# Editing a nanobody against the zinc uptake regulation protein

Target, the zinc uptake regulation protein: MQRMTRQRAAVSEVLADTEDFRSAQQLHDMLREAGHSVGLATVYRTMQTLAENGDVDVLRNAEGESLFRRCRKQVHHHHLVCRVCGRTVELDAGIVEQWAAEVGQSHGFVDVEHTAELFGTCAECTAAGAVGTRDA

Starting nanobody, numbered sequentially rather than by an antibody scheme: QVQLVESGGGLVQSGDSLRLSCTASGRISDFIVVGWYRQAPGKRRELVADISLQGYTDYADSVKGRFTISRDNTKDTVYLQMNSLKPEDTAVYYCNALKRFSTTEYWGKGTQVTVSS

Structure prediction before any mutation:
Amino acid sequence: MQRMTRQRAAVSEVLADTEDFRSAQQLHDMLREAGHSVGLATVYRTMQTLAENGDVDVLRNAEGESLFRRCRKQVHHHHLVCRVCGRTVELDAGIVEQWAAEVGQSHGFVDVEHTAELFGTCAECTAAGAVGTRDA
Amino acid sequence: QVQLVESGGGLVQSGDSLRLSCTASGRISDFIVVGWYRQAPGKRRELVADISLQGYTDYADSVKGRFTISRDNTKDTVYLQMNSLKPEDTAVYYCNALKRFSTTEYWGKGTQVTVSS
């Protein structure tokens, strides 16, 4: 119990330092750099617990790996995420939201929900010669 | 119901090497992290080494440079190569596997490693 509290506090600290989505491995690296001695399995379990409780935002990349970010309180967000470094751009996708609402209304649905995430390689990673791998 | 079976423990002298194996009854690739923990009498279970599905590794400071964790998905097995063993390494060694996309984890029954001076 007490160990979980310290571990959650450490994770919250590193999550607060960025707005980008991060893998569990990236979070583990950030925790080690911040001086925390936390195992890789512990980071994965902690992030999965936080995700199940709705305390963090979760995306899946093309390789099926979960990416995590501090939960934002608000509204539907669409994201453009670098598959190499995790740089995230919040998108204003009002056209997509309008289309989804109109399709739902035309078929008599209410409270329609959708999700749309875009993945690519950011300019900085492209300039560095990086291309995100799609291998499993 | 996945079962993890450890093997390779035993009694050795200081400076010797041992290789532990952890074999899963199902596919080891179903687990995002597999690792080794150890527990000496009267002490808490501690992490020794972890390896992720992608091959990322982590080690306790006390074993860095002496122990190597590796993963062979074709044999559904994770290995711990323990070199330059010390009496302080004496413990029961447990395999742990964390299922992908879940908080579900499995533990093996453990294998004894005893290092005499």

All structures and binding effects here are computed, and only experiments could confirm them.

## CDR2 and the target's helices

Q: The binder's Y56, in CDR2, rests against target Q25. What does Y56W do?

A: Predicted affinity is lower, and the mutant cannot be placed reliably on the target. Tryptophan is bulkier than tyrosine and lacks its hydroxyl, and either difference could matter. The starting design stays.

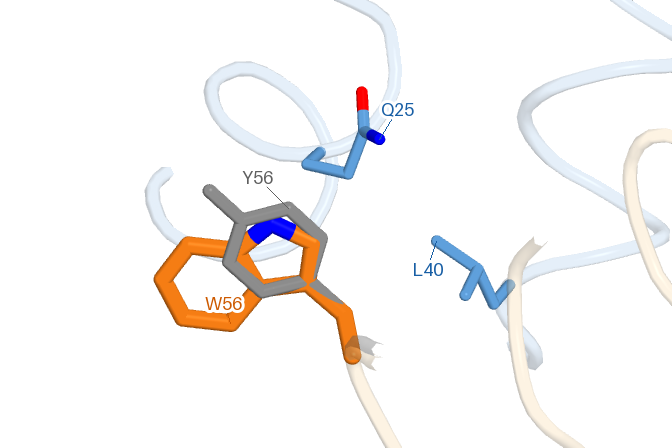
Y56W overlaid on the earlier pose near target Q25 and L40, with the old side chain gray, the new one orange and target residues blue. Throughout, dashed lines are the polar contacts of just the one model drawn; the discussion ignores those that don't recur across predictions.

Q: The binder's D50, also in CDR2, touches target L40 and hydrogen-bonds to the backbone of L40 and A41. What comes of lengthening it with D50E?

A: The edit is predicted to be harmless, with no clear gain, and is not kept. Glutamate makes the same backbone bonds and also reaches target G39. Backbone NH groups near the start of a helix are good partners for a carboxylate, which may be why either acid serves.

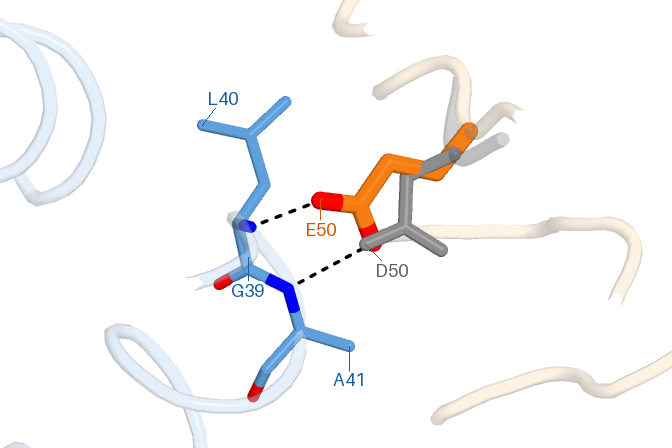
D50E beside target G39, L40 and A41.

Q: The binder's D58, in CDR2, lies against target H28, hydrogen-bonds to it and forms a salt bridge with R32. Its F101, in CDR3, lies against target R60 and G64. How does D58N/F101Y fare?

A: It is expected to be a stronger binder and becomes the best design so far. N58 gives up the salt bridge and hydrogen bond but touches target H28 and L40. Y101 keeps the ring's contacts, adds a hydrogen bond to the target's G64 backbone, and bonds through its own backbone to Q48. The new hydroxyl is a plausible source of the gain, though the two edits cannot be separated.

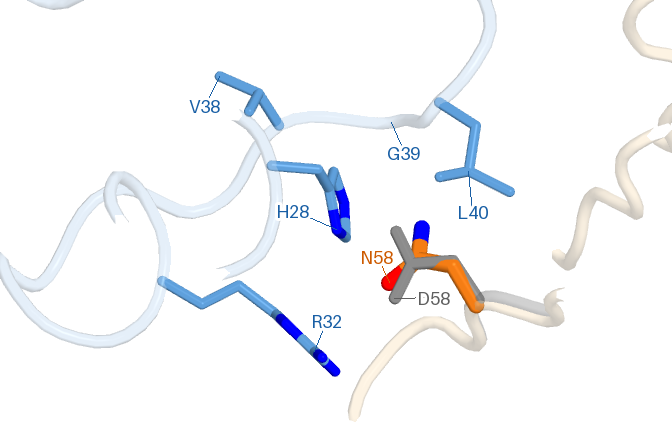
D58N with target H28, R32, V38, G39 and L40.

## Contacts across the three CDRs

Q: In CDR1, the binder's V33 sits against target L40, A41 and Y44, while its Y101 contacts target Q48, R60 and G64. What happens with V33T/Y101V?

A: This mutant ranks far lower, with no dependable pose, and is dropped. Threonine brings a hydroxyl into a largely nonpolar patch, and valine has neither the reach nor the hydroxyl of tyrosine. Either could be responsible.

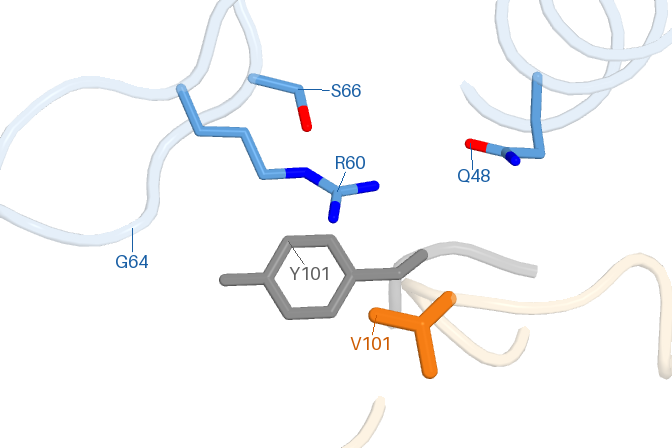
Y101V overlaid on the earlier pose, with target Q48, R60, G64 and S66.

Q: In CDR2, the binder's I51 only grazes target L40. Its Y56 now touches target Q25, H28 and L40 and hydrogen-bonds to H28 and D29. What about I51M/Y56L?

A: Predicted affinity is much lower, and the binding mode becomes uncertain. Leucine cannot make tyrosine's side-chain hydrogen bonds, a likely cost, though methionine might also disturb the loop. Neither edit is kept.

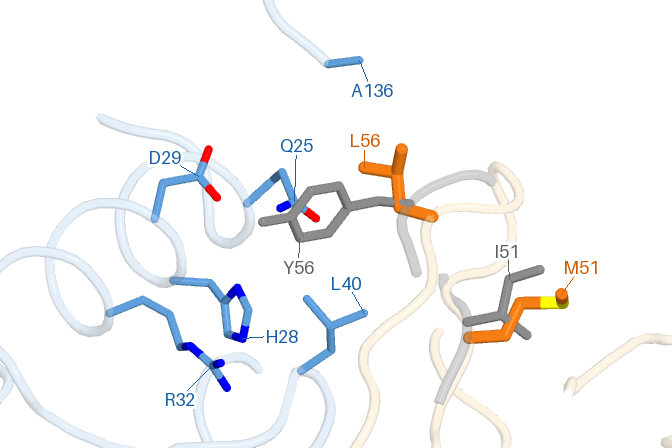
Y56L and I51M, with target residues including Q25, H28, D29, R32 and L40.

Q: The binder's L98, in CDR3, nestles against target A41, Y44 and R45, and its Y101 still bonds to the target's G64 backbone. How does L98M/Y101H compare?

A: The pair is predicted to be very harmful and is discarded. No trustworthy complex emerges. Histidine may be too short to stand in for tyrosine, and flexible methionine may fit the helix less snugly than leucine.

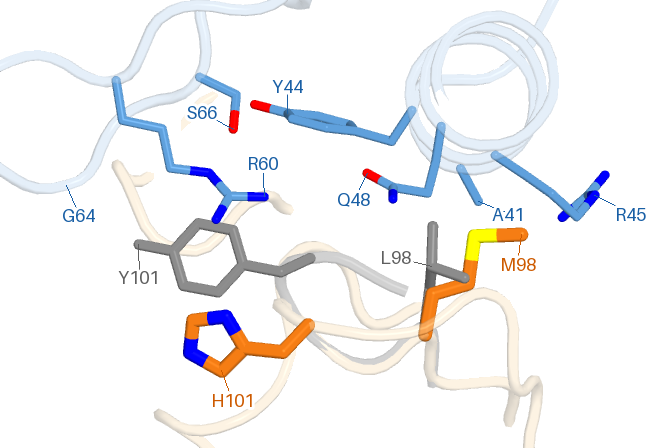
Y101H and L98M overlaid on the earlier pose, with target A41, Y44, R45, Q48, R60 and G64.

Q: Binder D50 holds the backbone of target L40 and A41, and binder L98 meets the same helix. What does D50N/L98F do?

A: The mutant is expected to be a much weaker binder and is set aside, with its position on the target unresolved. Asparagine removes a charge that probably suits those backbone groups, while phenylalanine may crowd the helix.

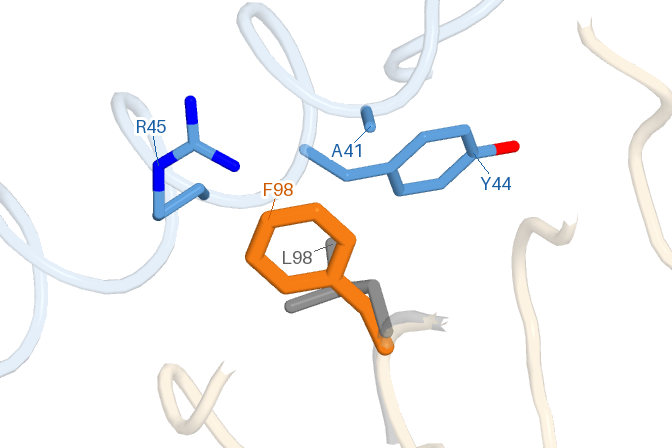
L98F overlaid on the earlier pose, facing target A41, Y44 and R45.

Q: Binder V33 contacts target L40, A41 and Y44, whereas binder T57, in CDR2, just brushes L40. What follows from V33W/T57W?

A: It ranks far lower and finds no convincing pose. A tryptophan may not fit where a small valine meets the helix, but the other could contribute too. The best design so far remains D58N/F101Y.

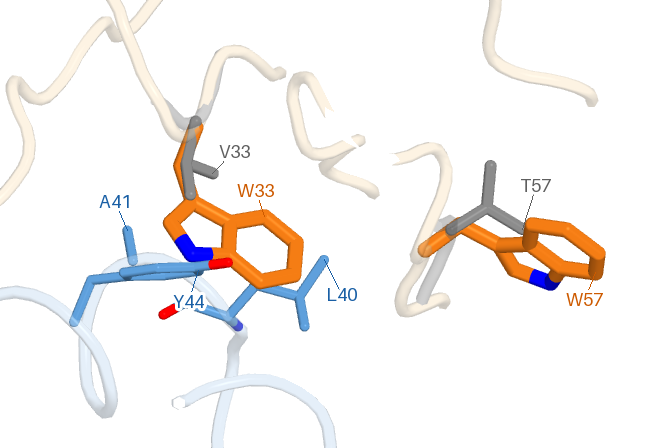
V33W and T57W overlaid on the earlier pose, near target L40, A41 and Y44.

## CDR2, CDR3 and the edge of the interface

Q: The binder's R100, in CDR3, makes only glancing contact with target E63 and G64. What is the effect of R100Q?

A: The edit is predicted to be helpful and joins the best design so far. Q100 merely skims target G64, so the contacts do not explain the gain. One possibility is that less positive charge suits a target surface with several arginines.

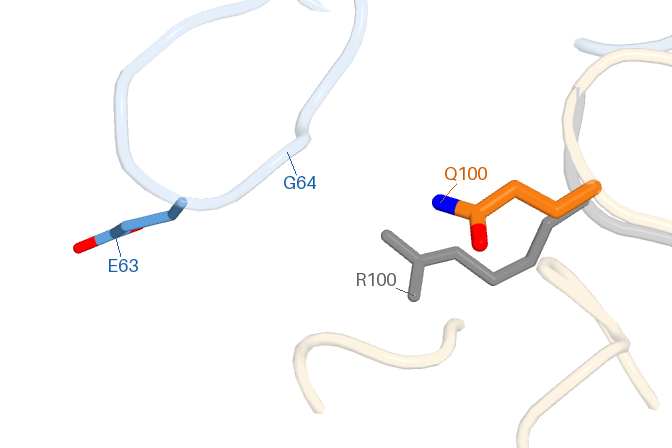
R100Q near target E63 and G64.

Q: Binder D50 bonds to the backbone of target L40 and A41, and binder Y56 to target H28 and D29. Where does D50Q/Y56T land?

A: Predicted affinity is far lower, no reliable pose is found, and both edits are dropped. Glutamine has the length of the tolerated glutamate without its charge, and threonine is unlikely to reach tyrosine's partners. Either loss might be enough.

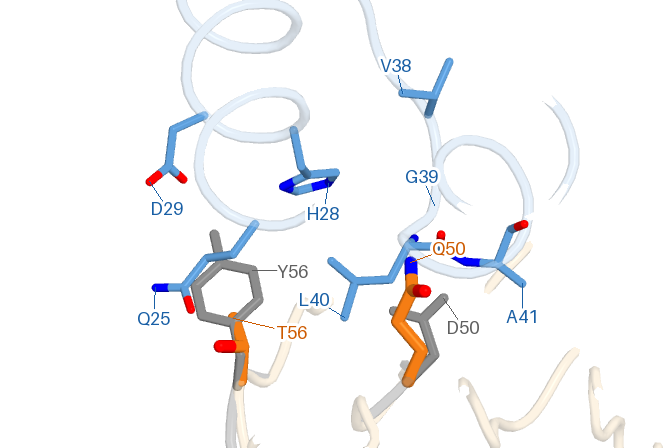
Y56T and D50Q overlaid on the earlier pose, with target Q25, H28, D29, G39, L40 and A41.

Q: Binder D50 meets target L40 and A41, and binder L98 touches target A41, Y44 and R45. What happens with D50E/L98V?

A: This mutant ranks higher and becomes the best design so far. E50 keeps the backbone bonds and adds target G39, while V98 retains leucine's partners. The backbone of binder Y101 now bonds to target Y44 instead of Q48, and that of binder T103 gains a bond to target R45. Binder V33 loses touch with target Y44, as does binder N58 with target L40.

The smaller valine may let CDR3 settle differently against the helix. D50E alone made little difference in an earlier design, which points to L98V or the combination, but valine is never tested alone.

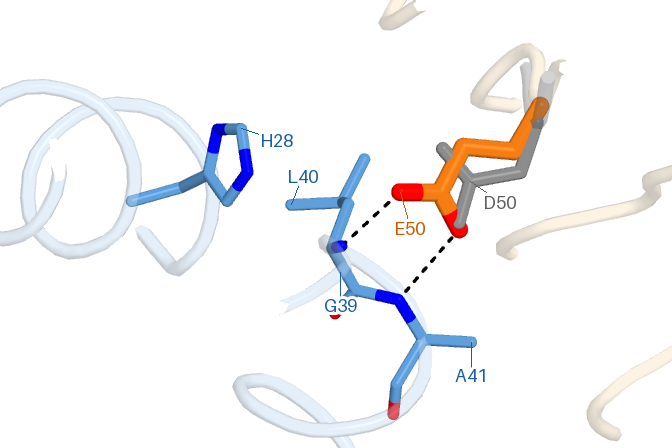
D50E with target H28, G39, L40 and A41.

Q: The binder's Q54, in CDR2, lightly touches target E65. Its Y101 lies against target R60 and G64 and bonds to Y44 and the G64 backbone. What does Q54I/Y101F do?

A: A much weaker binder is expected, so the pair is not kept. I54 has only faint contact with target Q25 and E65. F101 preserves the ring contacts and the bond to target Y44 but loses the bond to G64. That fits a useful role for tyrosine's hydroxyl, although Q54I may share the blame.

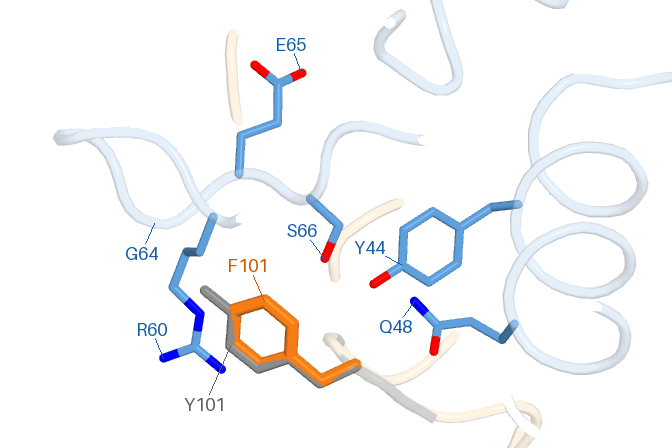
Y101F with target Y44, Q48, R60, G64, E65 and S66.

## Around target Y44 and R45

Q: The binder's I32, in CDR1, leans on target Y44, and its S102, in CDR3, grazes target Y44 and Q48. How does I32L/S102N turn out?

A: These edits are predicted to be very harmful together and are dropped. L32 still meets target Y44, and binder V33 regains that contact, but N102 has no lasting partner. Binder Y101 loses its bonds to target Y44 and G64 and its contact with R60. One or both edits seem to displace this neighboring tyrosine.

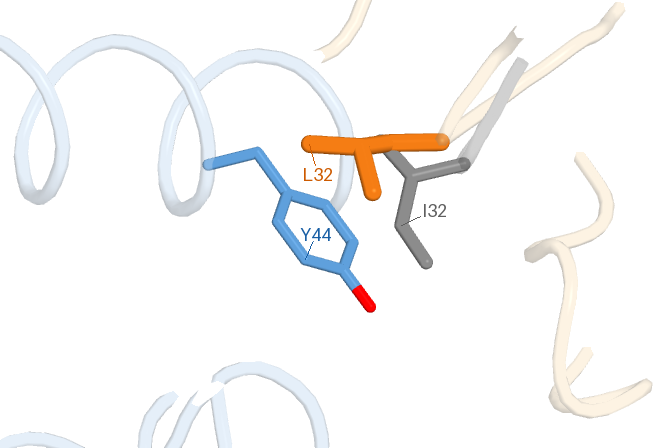
I32L beside target Y44.

Q: The binder's E105, in CDR3, lies along target R45 and forms a salt bridge with it. What does E105I change?

A: Predicted affinity is lower, and glutamate stays. Isoleucine still touches target R45 but cannot pair with its charge. With only one edit made, the lost salt bridge is the likely cause.

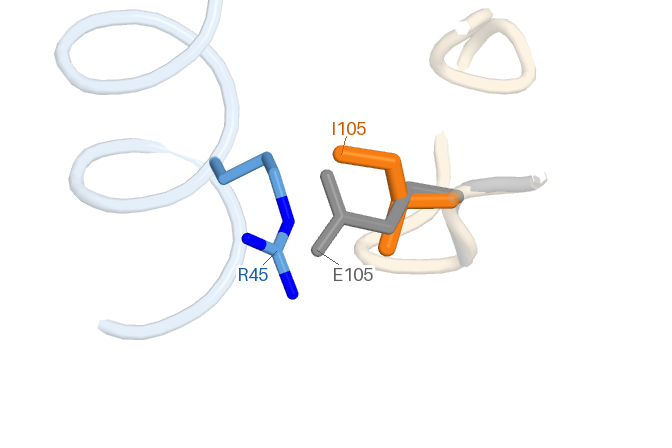
E105I beside target R45.

Q: Binder V98 contacts target A41, Y44 and R45, and binder E105 pairs with that same arginine. What about V98F/E105A?

A: The mutant ranks far lower and is not kept. F98 touches target Y44 and R45 but loses A41, and A105 makes no steady contact. The backbone bonds from binder Y101 and T103 to the helix disappear, as does T103's contact with target Q48. Binder V33 regains target Y44 and binder Q100 bonds to the target's G64 backbone, apparently without compensating. The large ring may shift CDR3, adding to the loss of the salt bridge.

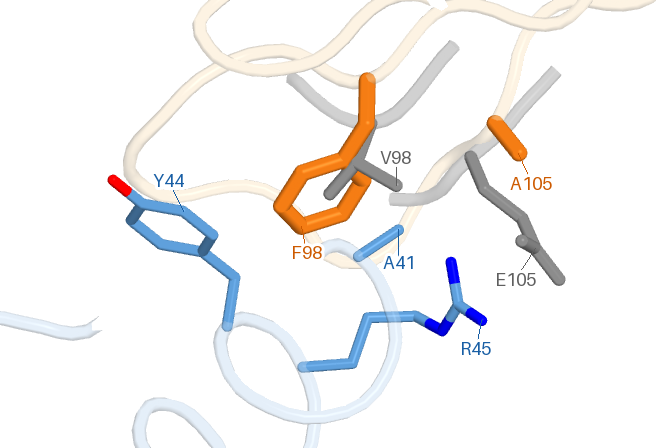
V98F and E105A with target A41, Y44 and R45.

## What this target wants

The best design overall carries D50E/D58N/L98V/R100Q/F101Y. It ranks far higher than the start, and its predicted interface is moderately confident.

Final nanobody: QVQLVESGGGLVQSGDSLRLSCTASGRISDFIVVGWYRQAPGKRRELVAEISLQGYTNYADSVKGRFTISRDNTKDTVYLQMNSLKPEDTAVYYCNAVKQYSTTEYWGKGTQVTVSS

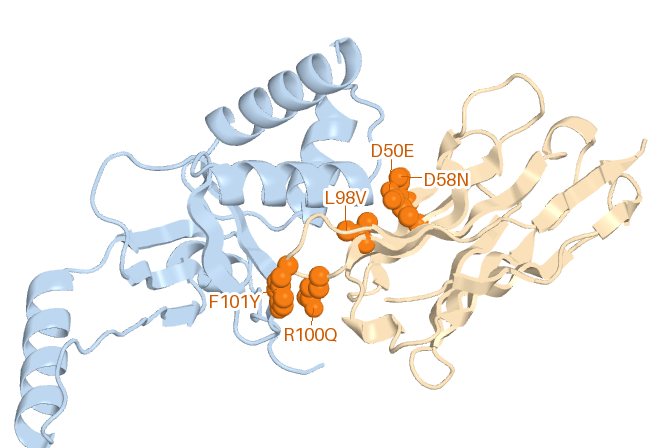
The final complex, with the target pale blue, the binder pale orange and side chains that differ from the start as orange spheres.

Along the target helix running from L40 to T49, the predictions favor compact nonpolar side chains, namely the binder's I32, V33 and V98, with T103 alongside. They also favor an acid at binder position 50 for the backbone of target L40 and A41, and glutamate at 105 for target R45.

On either side, they favor tyrosines that combine ring contact with hydrogen bonding: binder Y56 for target Q25, H28 and D29, and binder Y101 for target R60 and G64. Glutamine is preferred to arginine at binder position 100, and asparagine is accommodated at 58 despite the lost salt bridge.

The predictions argue against replacing either tyrosine, removing the charge at binder positions 50 or 105, or putting large rings at 33 or 98. Only the warnings about 56 and 105 have support from single edits; the others rest on pairs and are less certain.